Nanobody variants against a Phascolarctobacterium DUF3783 domain-containing protein

The target was the DUF3783 domain-containing protein from Phascolarctobacterium: MQKIILAYNFTPERLQALKLICMMLRTQLRAVTREELLQPVGYLAGLPEVASVSEAYSGDEGQEEMLLMCGFSRQDLDRLLAAIKKGKLRQVALKAMLTPTNCTWSGLQLLQELSQEHAYMHGKNAGK

The starting nanobody, numbered sequentially along its chain, was: EVQLVESGGGLVQPGGSLRLSCAASGFTYSVQSYGWFRQAPGQEREFVALIRLDDDNRDYEDSAKGRFTISRDNAKNTVYLQMNSLKPEDTGVYFCAADEQIDDRNTYQYYWGQGTQVTVSS

Co-folded model of the target and the binder:
């Protein structure tokens, strides 16, 4: 599988910082548009067995930055995380690996699942 | 087949200047930017300079600002790095890189040259 990062909801400045990291890691980058949020993430990552959908997203949900790492080894992941922390990005709150389970999910669904999990963990810590 | 071929490296004294060239060919789609990176022995490759082709915006790592200038010649598909006031810390292999948008879905792919050696030493 070709190594690729799917990037959601990055501002131009943060996307440029991500591009520099991808150049150094020799990783393809796809800047997913808002209109593509209903597309299965596996389709956007280039999995031939995952079909596209015809409907374009026109809503305003799923606004958080997200990185989806596709075809990454553990070493690739470690290098990416180190580069994010060391560089101008510092962190990206929502990050996931492409899996057989999530490859048929839309980017919107993945954003919502990751955002809910992140908020739940933060709320538990805050309620100490 | 995409090719990036660097030239212009060499041995120079501190305070000297060098001009690196990168001849680019073989792109099928739209090149978005060219960059220069460098790598000293035993160290990770680091960003030096980048030029975006759509608006000619240029970005530099902090130690290169004011000393290095990235430029290009579209007619020759060549990108340059003018390096002035060179320091021993600038020693390393300098790599040309390119960022190509390979479809109309904002997919970017990256390419590297073989590198050219720059040595700043007395």
């Amino acid at each position: 599988m070709q190594k690729i990062i799917l990037a959601y909801n990055f501002t131009p400045e943060r996307l440029q910082a991500l591009k520099l990291i991808c150049m150094m890691l020799r990783t393809q980058l796809r800047a997913v548009t808002r209109e593509e949020l209903l597309q299965p993430v596996g389709y956007l990552a280039g999995l031939p067995e995952v079909a596209s959908v015809s409907e374009a997203y026109s809503g305003d949900e799923g606004q958080e930055e997200m990185l989806l790492m596709c075809g990454f080894s553990r070493q690739d992941l470690d290098r990416l995380l180190a580069a994010i922390k060391k560089g101008k990005l510092r962190q990206v709150a929502l990050k996931a690996m492409l899996t057989p389970t999530n490859c048929t999910w839309s980017g919107l669904q993945l954003l919502q699942e990751l955002s809910q999990e992140h908020a739940y963990m933060h709320g538990k810590n805050a309620g100490k | 087949e995409v090719q990036l071929v660097e030239s212009g490296g060499g041995l120079v004294q501190p305070g000297g200047s060098l001009r690196l060239s990168c001849a680019a060919s073989g792109f099928t789609y739209s090149v978005q930017s060219y960059g220069w990176f460098r790598q000293a022995p035993g160290q990770e490759r680091e960003f030096v300079a980048l030029i975006r082709l759509d608006d000619d915006n240029r970005d530099y790592e902090d130690s290169a600002k004011g000393r290095f200038t990235i430029s290009r010649d579209n007619a020759k598909n060549t990108v340059y790095l003018q390096m002035n006031s060179l320091k021993p810390e600038d020693t390393g292999v300098y790599f040309c890189a390119a960022d190509e948008q390979i479809d109309d879905r904002n997919t970017y792919q990256y390419y590297w040259g073989q590198g050219t050696q720059v040595t700043v030493s007395s």

All structures and outcomes were computed rather than measured, with each effect judged by comparing predicted interfaces.

Round 1. The N106M variant was built from the starting design and was predicted to be the weaker binder. In the binder's CDR3, N106 had rested against target A31 and hydrogen-bonded to that residue's backbone through both its own backbone and its side chain. Methionine is longer and has no amide, so it may have suited this close, polar contact poorly, although the variant gave no reliable pose in which to check. The starting design remained the current lead.

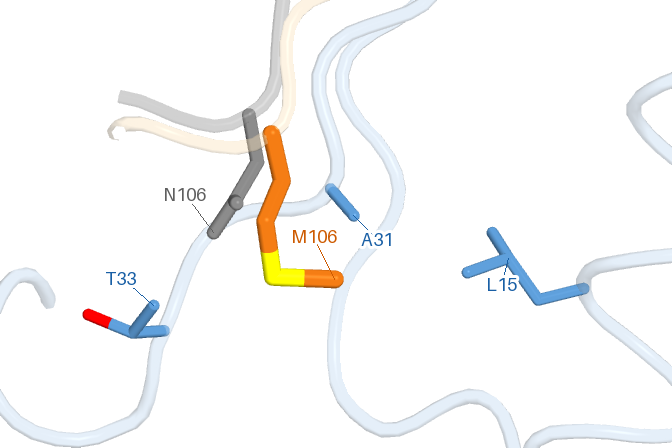
Close-up of N106M, with the old side chain in gray, the new one in orange and target residues L15, A31 and T33 in blue. Only one of the repeated predictions is pictured each time, with dashes for its possible hydrogen bonds; the discussion ignores those that don't recur across predictions.

Round 2. Under the Q109H replacement, interaction with the target was predicted to be disfavoured. Q109 in CDR3 had lain against Q28, on a target strand, and shared a hydrogen bond with it. With histidine, the binder could not be placed with confidence. Histidine can also form hydrogen bonds, but its rigid ring probably could not reproduce the reach and geometry of a flexible glutamine. The replacement was dropped.

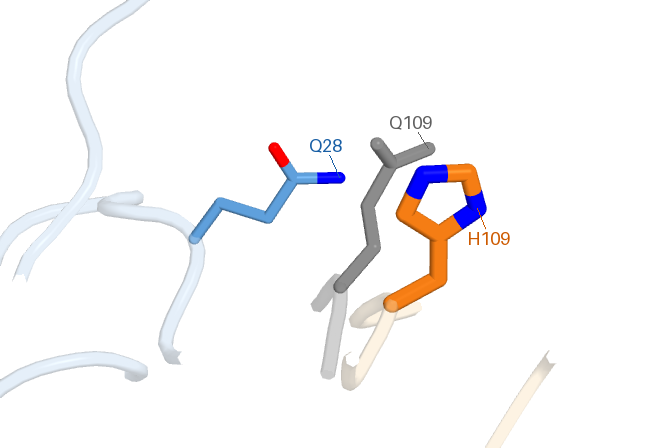
Close-up of Q109H with target Q28.

Round 3. Introduced into the current lead, T107I produced a loss in predicted binding. T107 in CDR3 had only grazed target I4, Q28, L29 and R30, all strand residues, yet the isoleucine variant had no dependable pose. Isoleucine keeps threonine's branched shape while giving up its hydroxyl and adding bulk. A small polar residue may have mattered to the loop's conformation, since the light contacts alone did not explain the loss. T107 was kept.

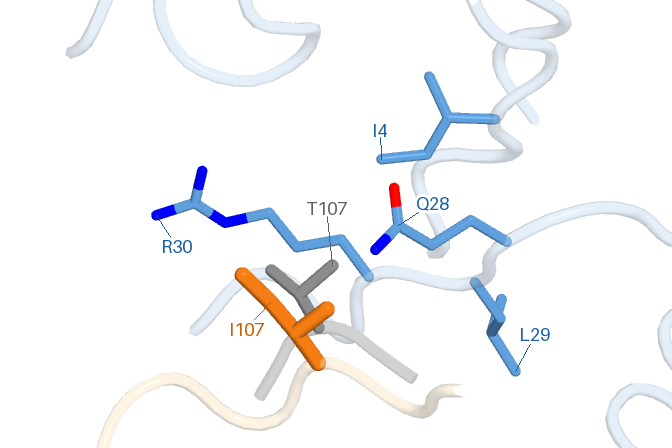
Close-up of T107I with target I4, Q28, L29 and R30.

Round 4. The G35F/Y110Q variant, built from the current lead, was predicted to be by far the stronger binder. G35 in CDR1 had made no lasting contact, whereas F35 lay against target L20 and M23, hydrophobic helix residues well suited to an aromatic ring. In CDR3, Y110 had leaned on target C22, M23 and T27. Q110 kept the contacts with C22 and M23 and formed a hydrogen bond to the backbone of T27. Either the added nonpolar surface or the new polar bond could have helped, and this round did not separate them. Both replacements were carried forward in the new lead.

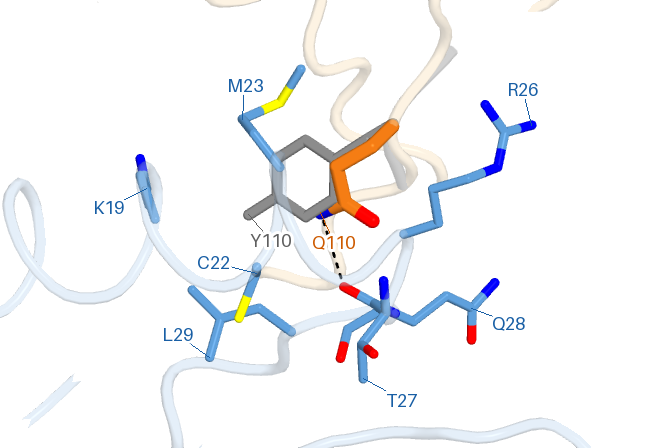
Close-up of Y110Q with target residues including C22, M23, T27 and Q28.

Round 5. With Y108N, the modelled interaction was disfavoured. Y108 in CDR3 had done two jobs, pairing its backbone with that of target L29 and pressing against target K19 and L29. Asparagine preserved the backbone hydrogen bond but lost the packing. A new hydrogen bond from binder Q32 to target K19 apparently did not make up for the broad surface of the ring. The current lead kept Y108.

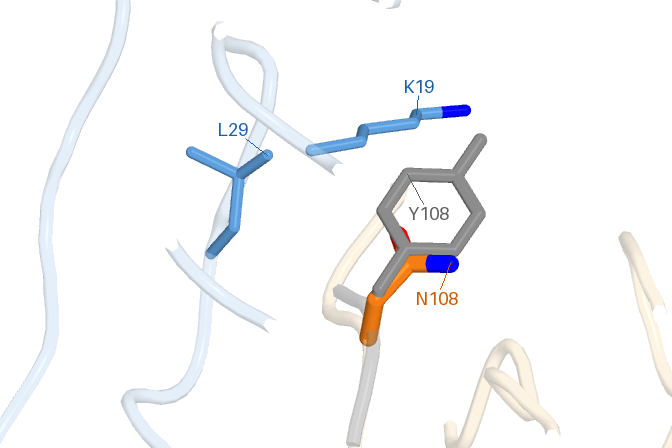
Close-up of Y108N with target K19 and L29.

Round 6. Placed in the current lead, S33I produced a gain in predicted binding. S33 in CDR1 had had no consistent partner, and I33 only brushed target K19. The larger changes came in CDR3, where A97 now sat against target M23, and D99 both packed against target K19 and formed a salt bridge with it. The benefit may therefore have been indirect, with the larger side chain helping nearby residues settle onto the helix. This variant became the current lead.

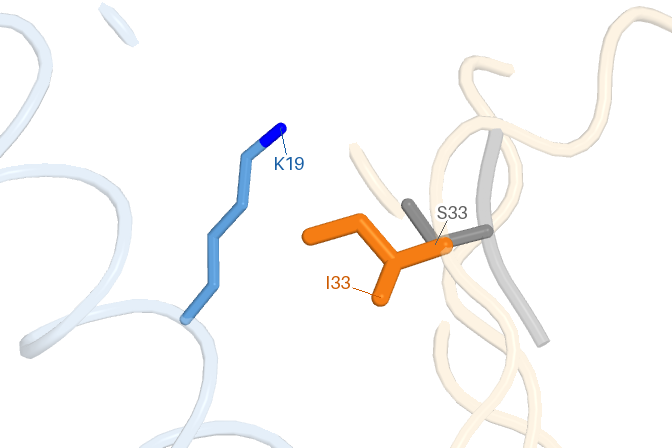
Close-up of S33I with target K19.

Round 7. The Q109E variant was made from the current lead and was computed to be much the weaker binder. Q109 had packed against and hydrogen-bonded to target Q28. In a shifted pose, E109 instead bonded to target H118 and lay against H118 and M121. Binder R105 and N106 lost hydrogen bonds to target R30 and A31, respectively, and binder L50 left target Q16. Glutamate has nearly the shape of glutamine, so the likely cause was its negative charge or its lack of a side-chain hydrogen-bond donor. Q109 stayed.

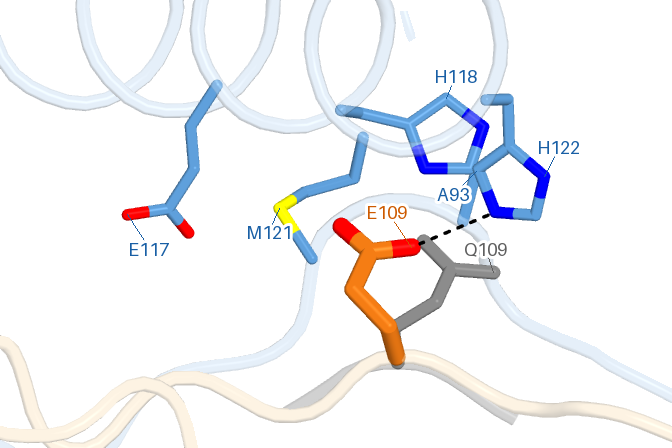
Close-up of Q109E, with the old binder laid onto the new pose and target residues including H118 and M121.

Round 8. Under Q110Y, interaction with the target was predicted to be strongly disfavoured. In the current lead, Q110 had hydrogen-bonded to the backbone of both target T27 and Q28. The restored tyrosine rested on target C22, M23 and T27 but made neither bond, and binder D99 no longer packed against target K19. Because F35 was left in place, this comparison isolated position 110 and showed that glutamine mattered in its own right, probably because its amide could engage the target's backbone. Q110 was retained.

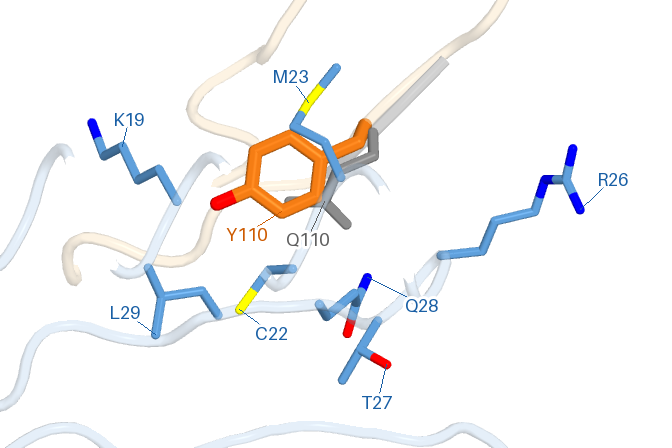
Close-up of Q110Y with target residues including K19, C22, M23, T27 and Q28.

Round 9. Introduced into the current lead, Q109Y produced a large loss in modelled binding. Where glutamine had paired with target Q28, the bulkier tyrosine left the complex without a trustworthy arrangement. Histidine, glutamate and tyrosine had now all fallen short at this position, which suggested a need for a neutral, flexible amide rather than just any group capable of hydrogen bonding. The lead was unchanged.

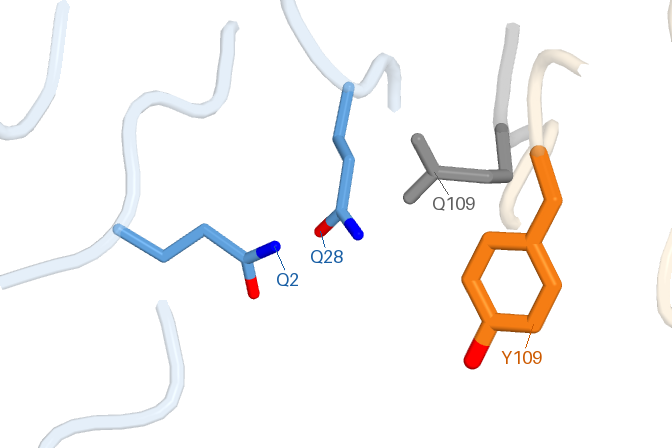
Close-up of Q109Y with target Q2 and Q28.

Round 10. The A98V variant was built from the current lead and was predicted to bind about as strongly. Alanine and valine at this CDR3 position both made only glancing contact with target M23. Binder Q110 lost its hydrogen bond to the backbone of target Q28, with no clear overall cost. There seemed to be room for a slightly larger side chain but nothing to gain from it, and A98 was kept.

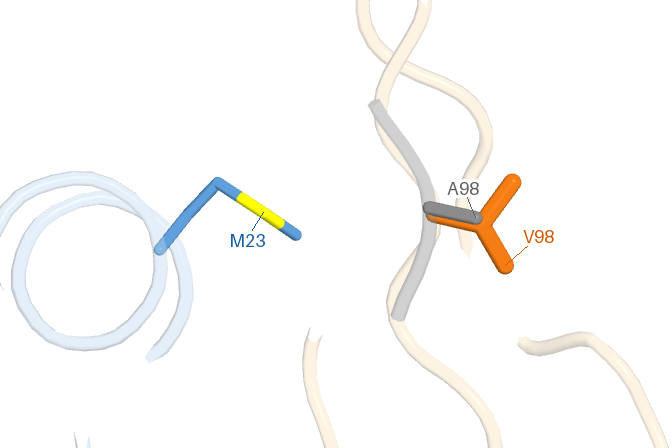
Close-up of A98V with target M23.

Round 11. With L50Q, the computed interaction was disfavoured. L50 in CDR2 had been seated against Q16 on the target's helix, whereas Q50 only skimmed target Q16 and L20. Binder R52 also lost its hydrogen bond to Q16, and binder D99 its packing against target K19. Leucine's compact nonpolar side chain probably supported this part of the interface better than a flexible polar one, even though its target partner was itself polar. The replacement was not carried forward.

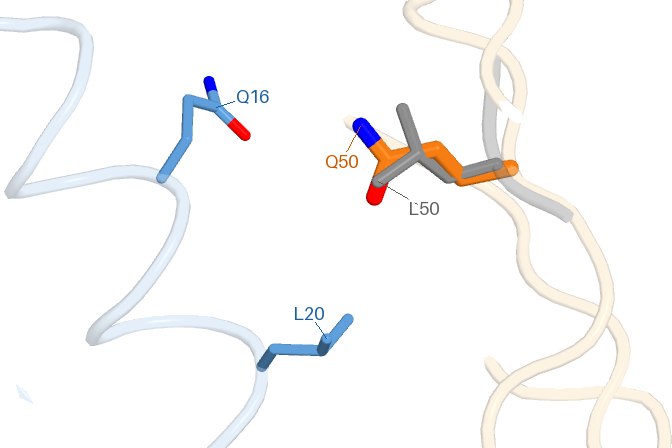
Close-up of L50Q with target Q16 and L20.

Round 12. Placed in the current lead, A97Y produced a large loss in predicted binding. A97 in CDR3 had touched target M23, which was also surrounded by binder F35, F37, Q110 and W112. No reliable pose emerged for the tyrosine variant. A plausible reading was that alanine's methyl group left room for the methionine, while a large ring crowded the space it needed. The current lead kept A97.

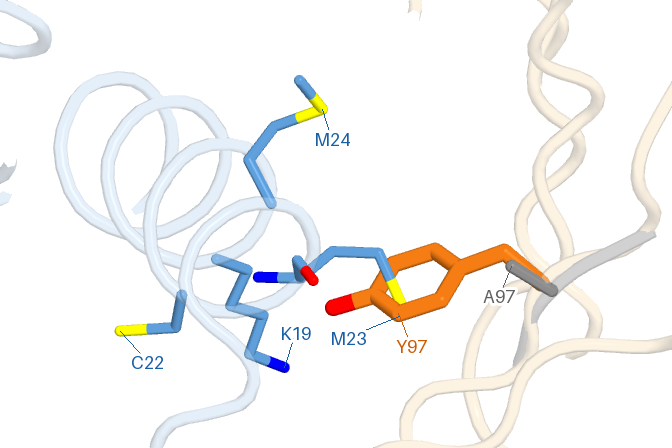
Close-up of A97Y, with the variant laid onto the earlier design's pose and target K19, C22, M23 and M24.

Round 13. The T107V variant, made from the current lead, was predicted to be a far weaker binder. The pose shifted, and the faint contacts of T107 with target I4, Q28, L29 and R30 gave way to faint contacts of V107 with target K95, A96 and L114. Binder R105 and N106 lost hydrogen bonds to target R30 and A31, and binder D99 stopped packing against target K19. Valine is almost the same size as threonine, with a methyl in place of the hydroxyl. Taken with T107I, this pointed to the missing hydroxyl more than to bulk. T107 stayed.

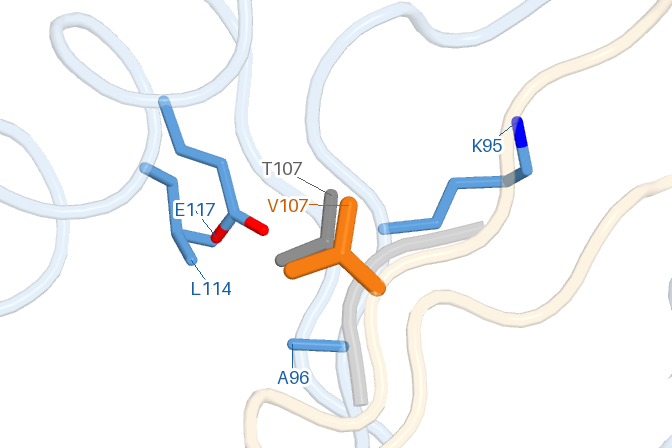
Close-up of T107V, with the old binder laid onto the new pose and target K95, A96, L114 and E117.

Round 14. Under E100A, interaction with the target was predicted to be favoured. Neither glutamate nor alanine at this CDR3 position kept up any contact with the target. Elsewhere, binder I33 came to rest more fully on target K19, while the side chain of binder N106 lost its hydrogen bond to the backbone of target A31. These changes did not clearly explain the gain, though removing a negative charge next to binder D99 may have helped the loop settle. The variant became the current lead.

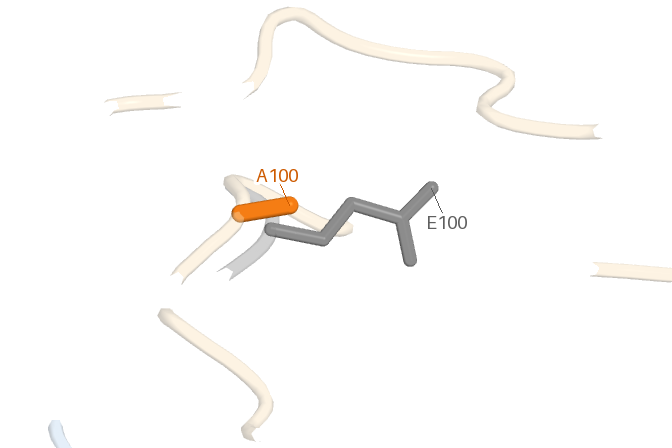
Close-up of E100A, with no target residue near enough to be drawn.

Round 15. Introduced into the current lead, N57T produced essentially no net change in predicted binding. Both side chains at this CDR2 position only grazed target Q16, and the added packing of binder R52 against Q16 brought no evident advantage. Exchanging one small polar residue for another appeared to matter little at this edge of the interface. N57 was retained.

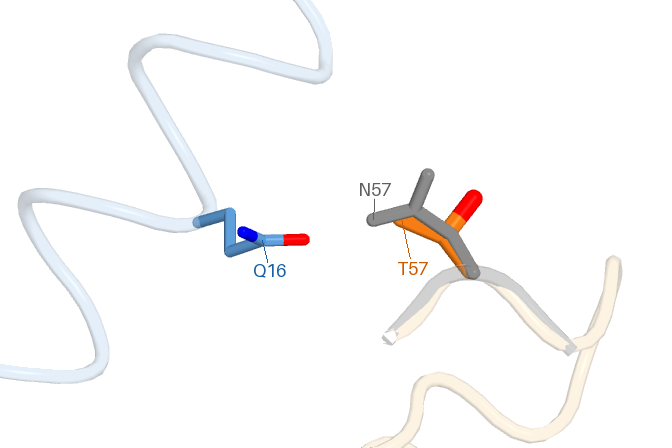
Close-up of N57T with target Q16.

Round 16. The N106I/T107L variant was built from the current lead and was modelled as much the weaker binder. N106 had paired backbone to backbone with target A31 and packed against it, while T107 had lightly touched the neighbouring strand residues. The variant took a different pose, with I106 on target M97 and L107 on target L94, L114 and E117. These new contacts apparently made a poor substitute for the strand pairing. Neither replacement could be blamed alone, although nonpolar residues had already fared worse at each position. Both were dropped.

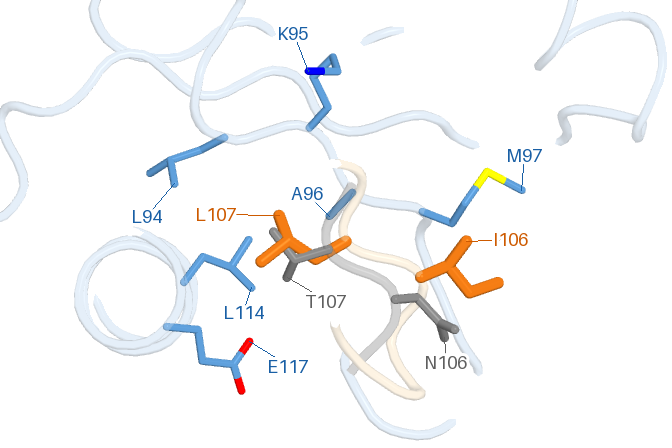
Close-up of N106I/T107L, with the old binder laid onto the new pose and target residues including L94, M97, L114 and E117.

Round 17. With R105F/N106M, the predicted interaction was strongly disfavoured. R105 in CDR3 had lain against target R30 despite their like charges, bonded to it through the backbone, and hydrogen-bonded to target Y43. In the shifted pose, F105 scarcely reached target M97, and M106 paired its backbone with M97 instead of A31. Binder A97, Q109 and W112 lost their packing against target M23, Q28 and R26, respectively. N106M had been unfavourable alone in an earlier lead, so the share due to R105F remained uncertain. Neither was kept.

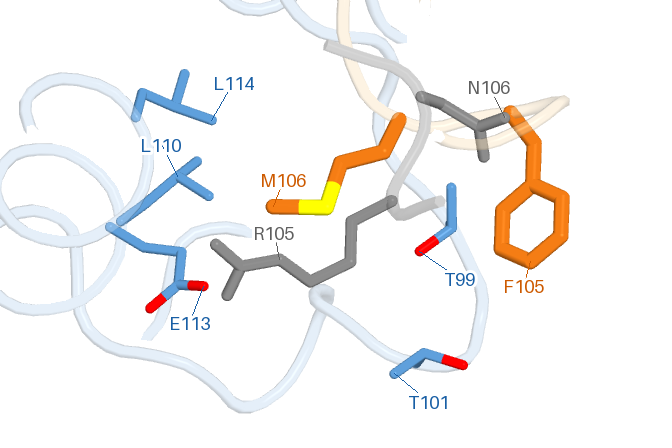
Close-up of R105F/N106M, with the old binder laid onto the new pose and target T99, T101, L110, E113 and L114.

Round 18. Placed in the current lead, A98Y produced a large loss in computed binding. A98 had just brushed target M23, whereas Y98 brushed target K85 in a shifted pose, and the binder's framework residue W112 lost its packing against target R26. Since valine had been tolerated here, tyrosine probably exceeded the room available at the base of CDR3. The lead was unchanged.

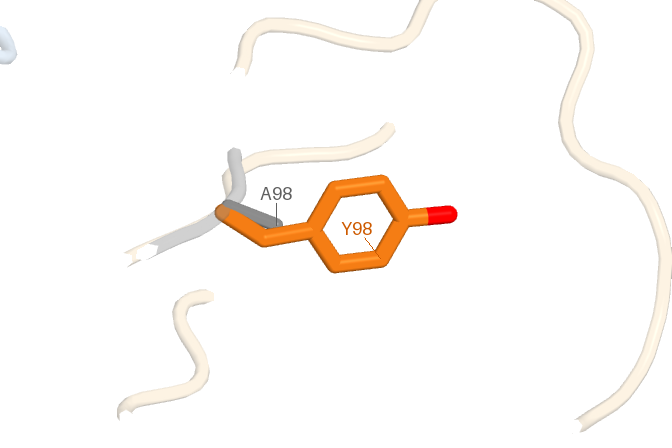
Close-up of A98Y, with the old binder laid onto the new pose and no target residue near enough to be drawn.

The best design of the series carried S33I/G35F/E100A/Y110Q. Its interface was modelled with confidence, and it was predicted to bind far better than the starting nanobody.

Its sequence was: EVQLVESGGGLVQPGGSLRLSCAASGFTYSVQIYFWFRQAPGQEREFVALIRLDDDNRDYEDSAKGRFTISRDNAKNTVYLQMNSLKPEDTGVYFCAADAQIDDRNTYQQYWGQGTQVTVSS

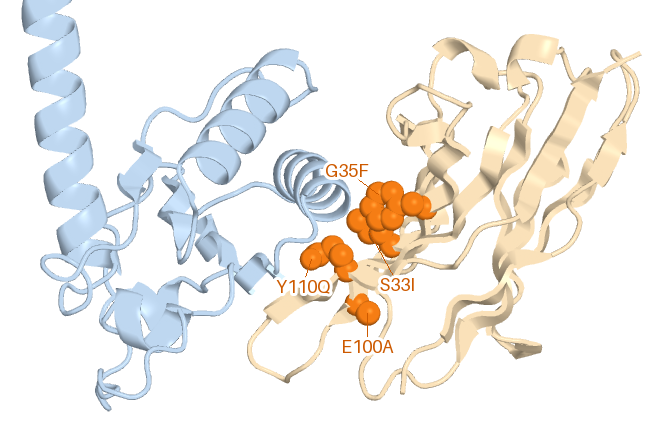
The whole final complex, with the target in pale blue, the binder in pale orange and the side chains that differ from the start as orange spheres.

Overall, the predictions favoured a binder that covered the target's helical L20, M23 and M24 with nonpolar side chains. Binder F35, F37, F47, A97 and W112 supplied that cover, although F35 was never tested alone and the framework aromatics were never varied. Beside them, target K19 was met by a hydrophobic I33, an aromatic Y108 and an acidic D99 on the binder, and target Q16 by a nonpolar L50 and a hydrogen-bonding R52.

Along target T27 to A31, the predictions favoured hydrogen bonding from CDR3, with backbone bonds at binder R105, N106 and Y108 and neutral glutamine amides at 109 and 110. They also preferred the small polar N106 and T107, a small residue at 98, and alanine over glutamate at 100. The binder changes they weighed against were nonpolar replacements at 106 or 107, a ring or a negative charge at 109, tyrosine at 97, 98 or 110, and the exchange of L50 or Y108 for a polar amide.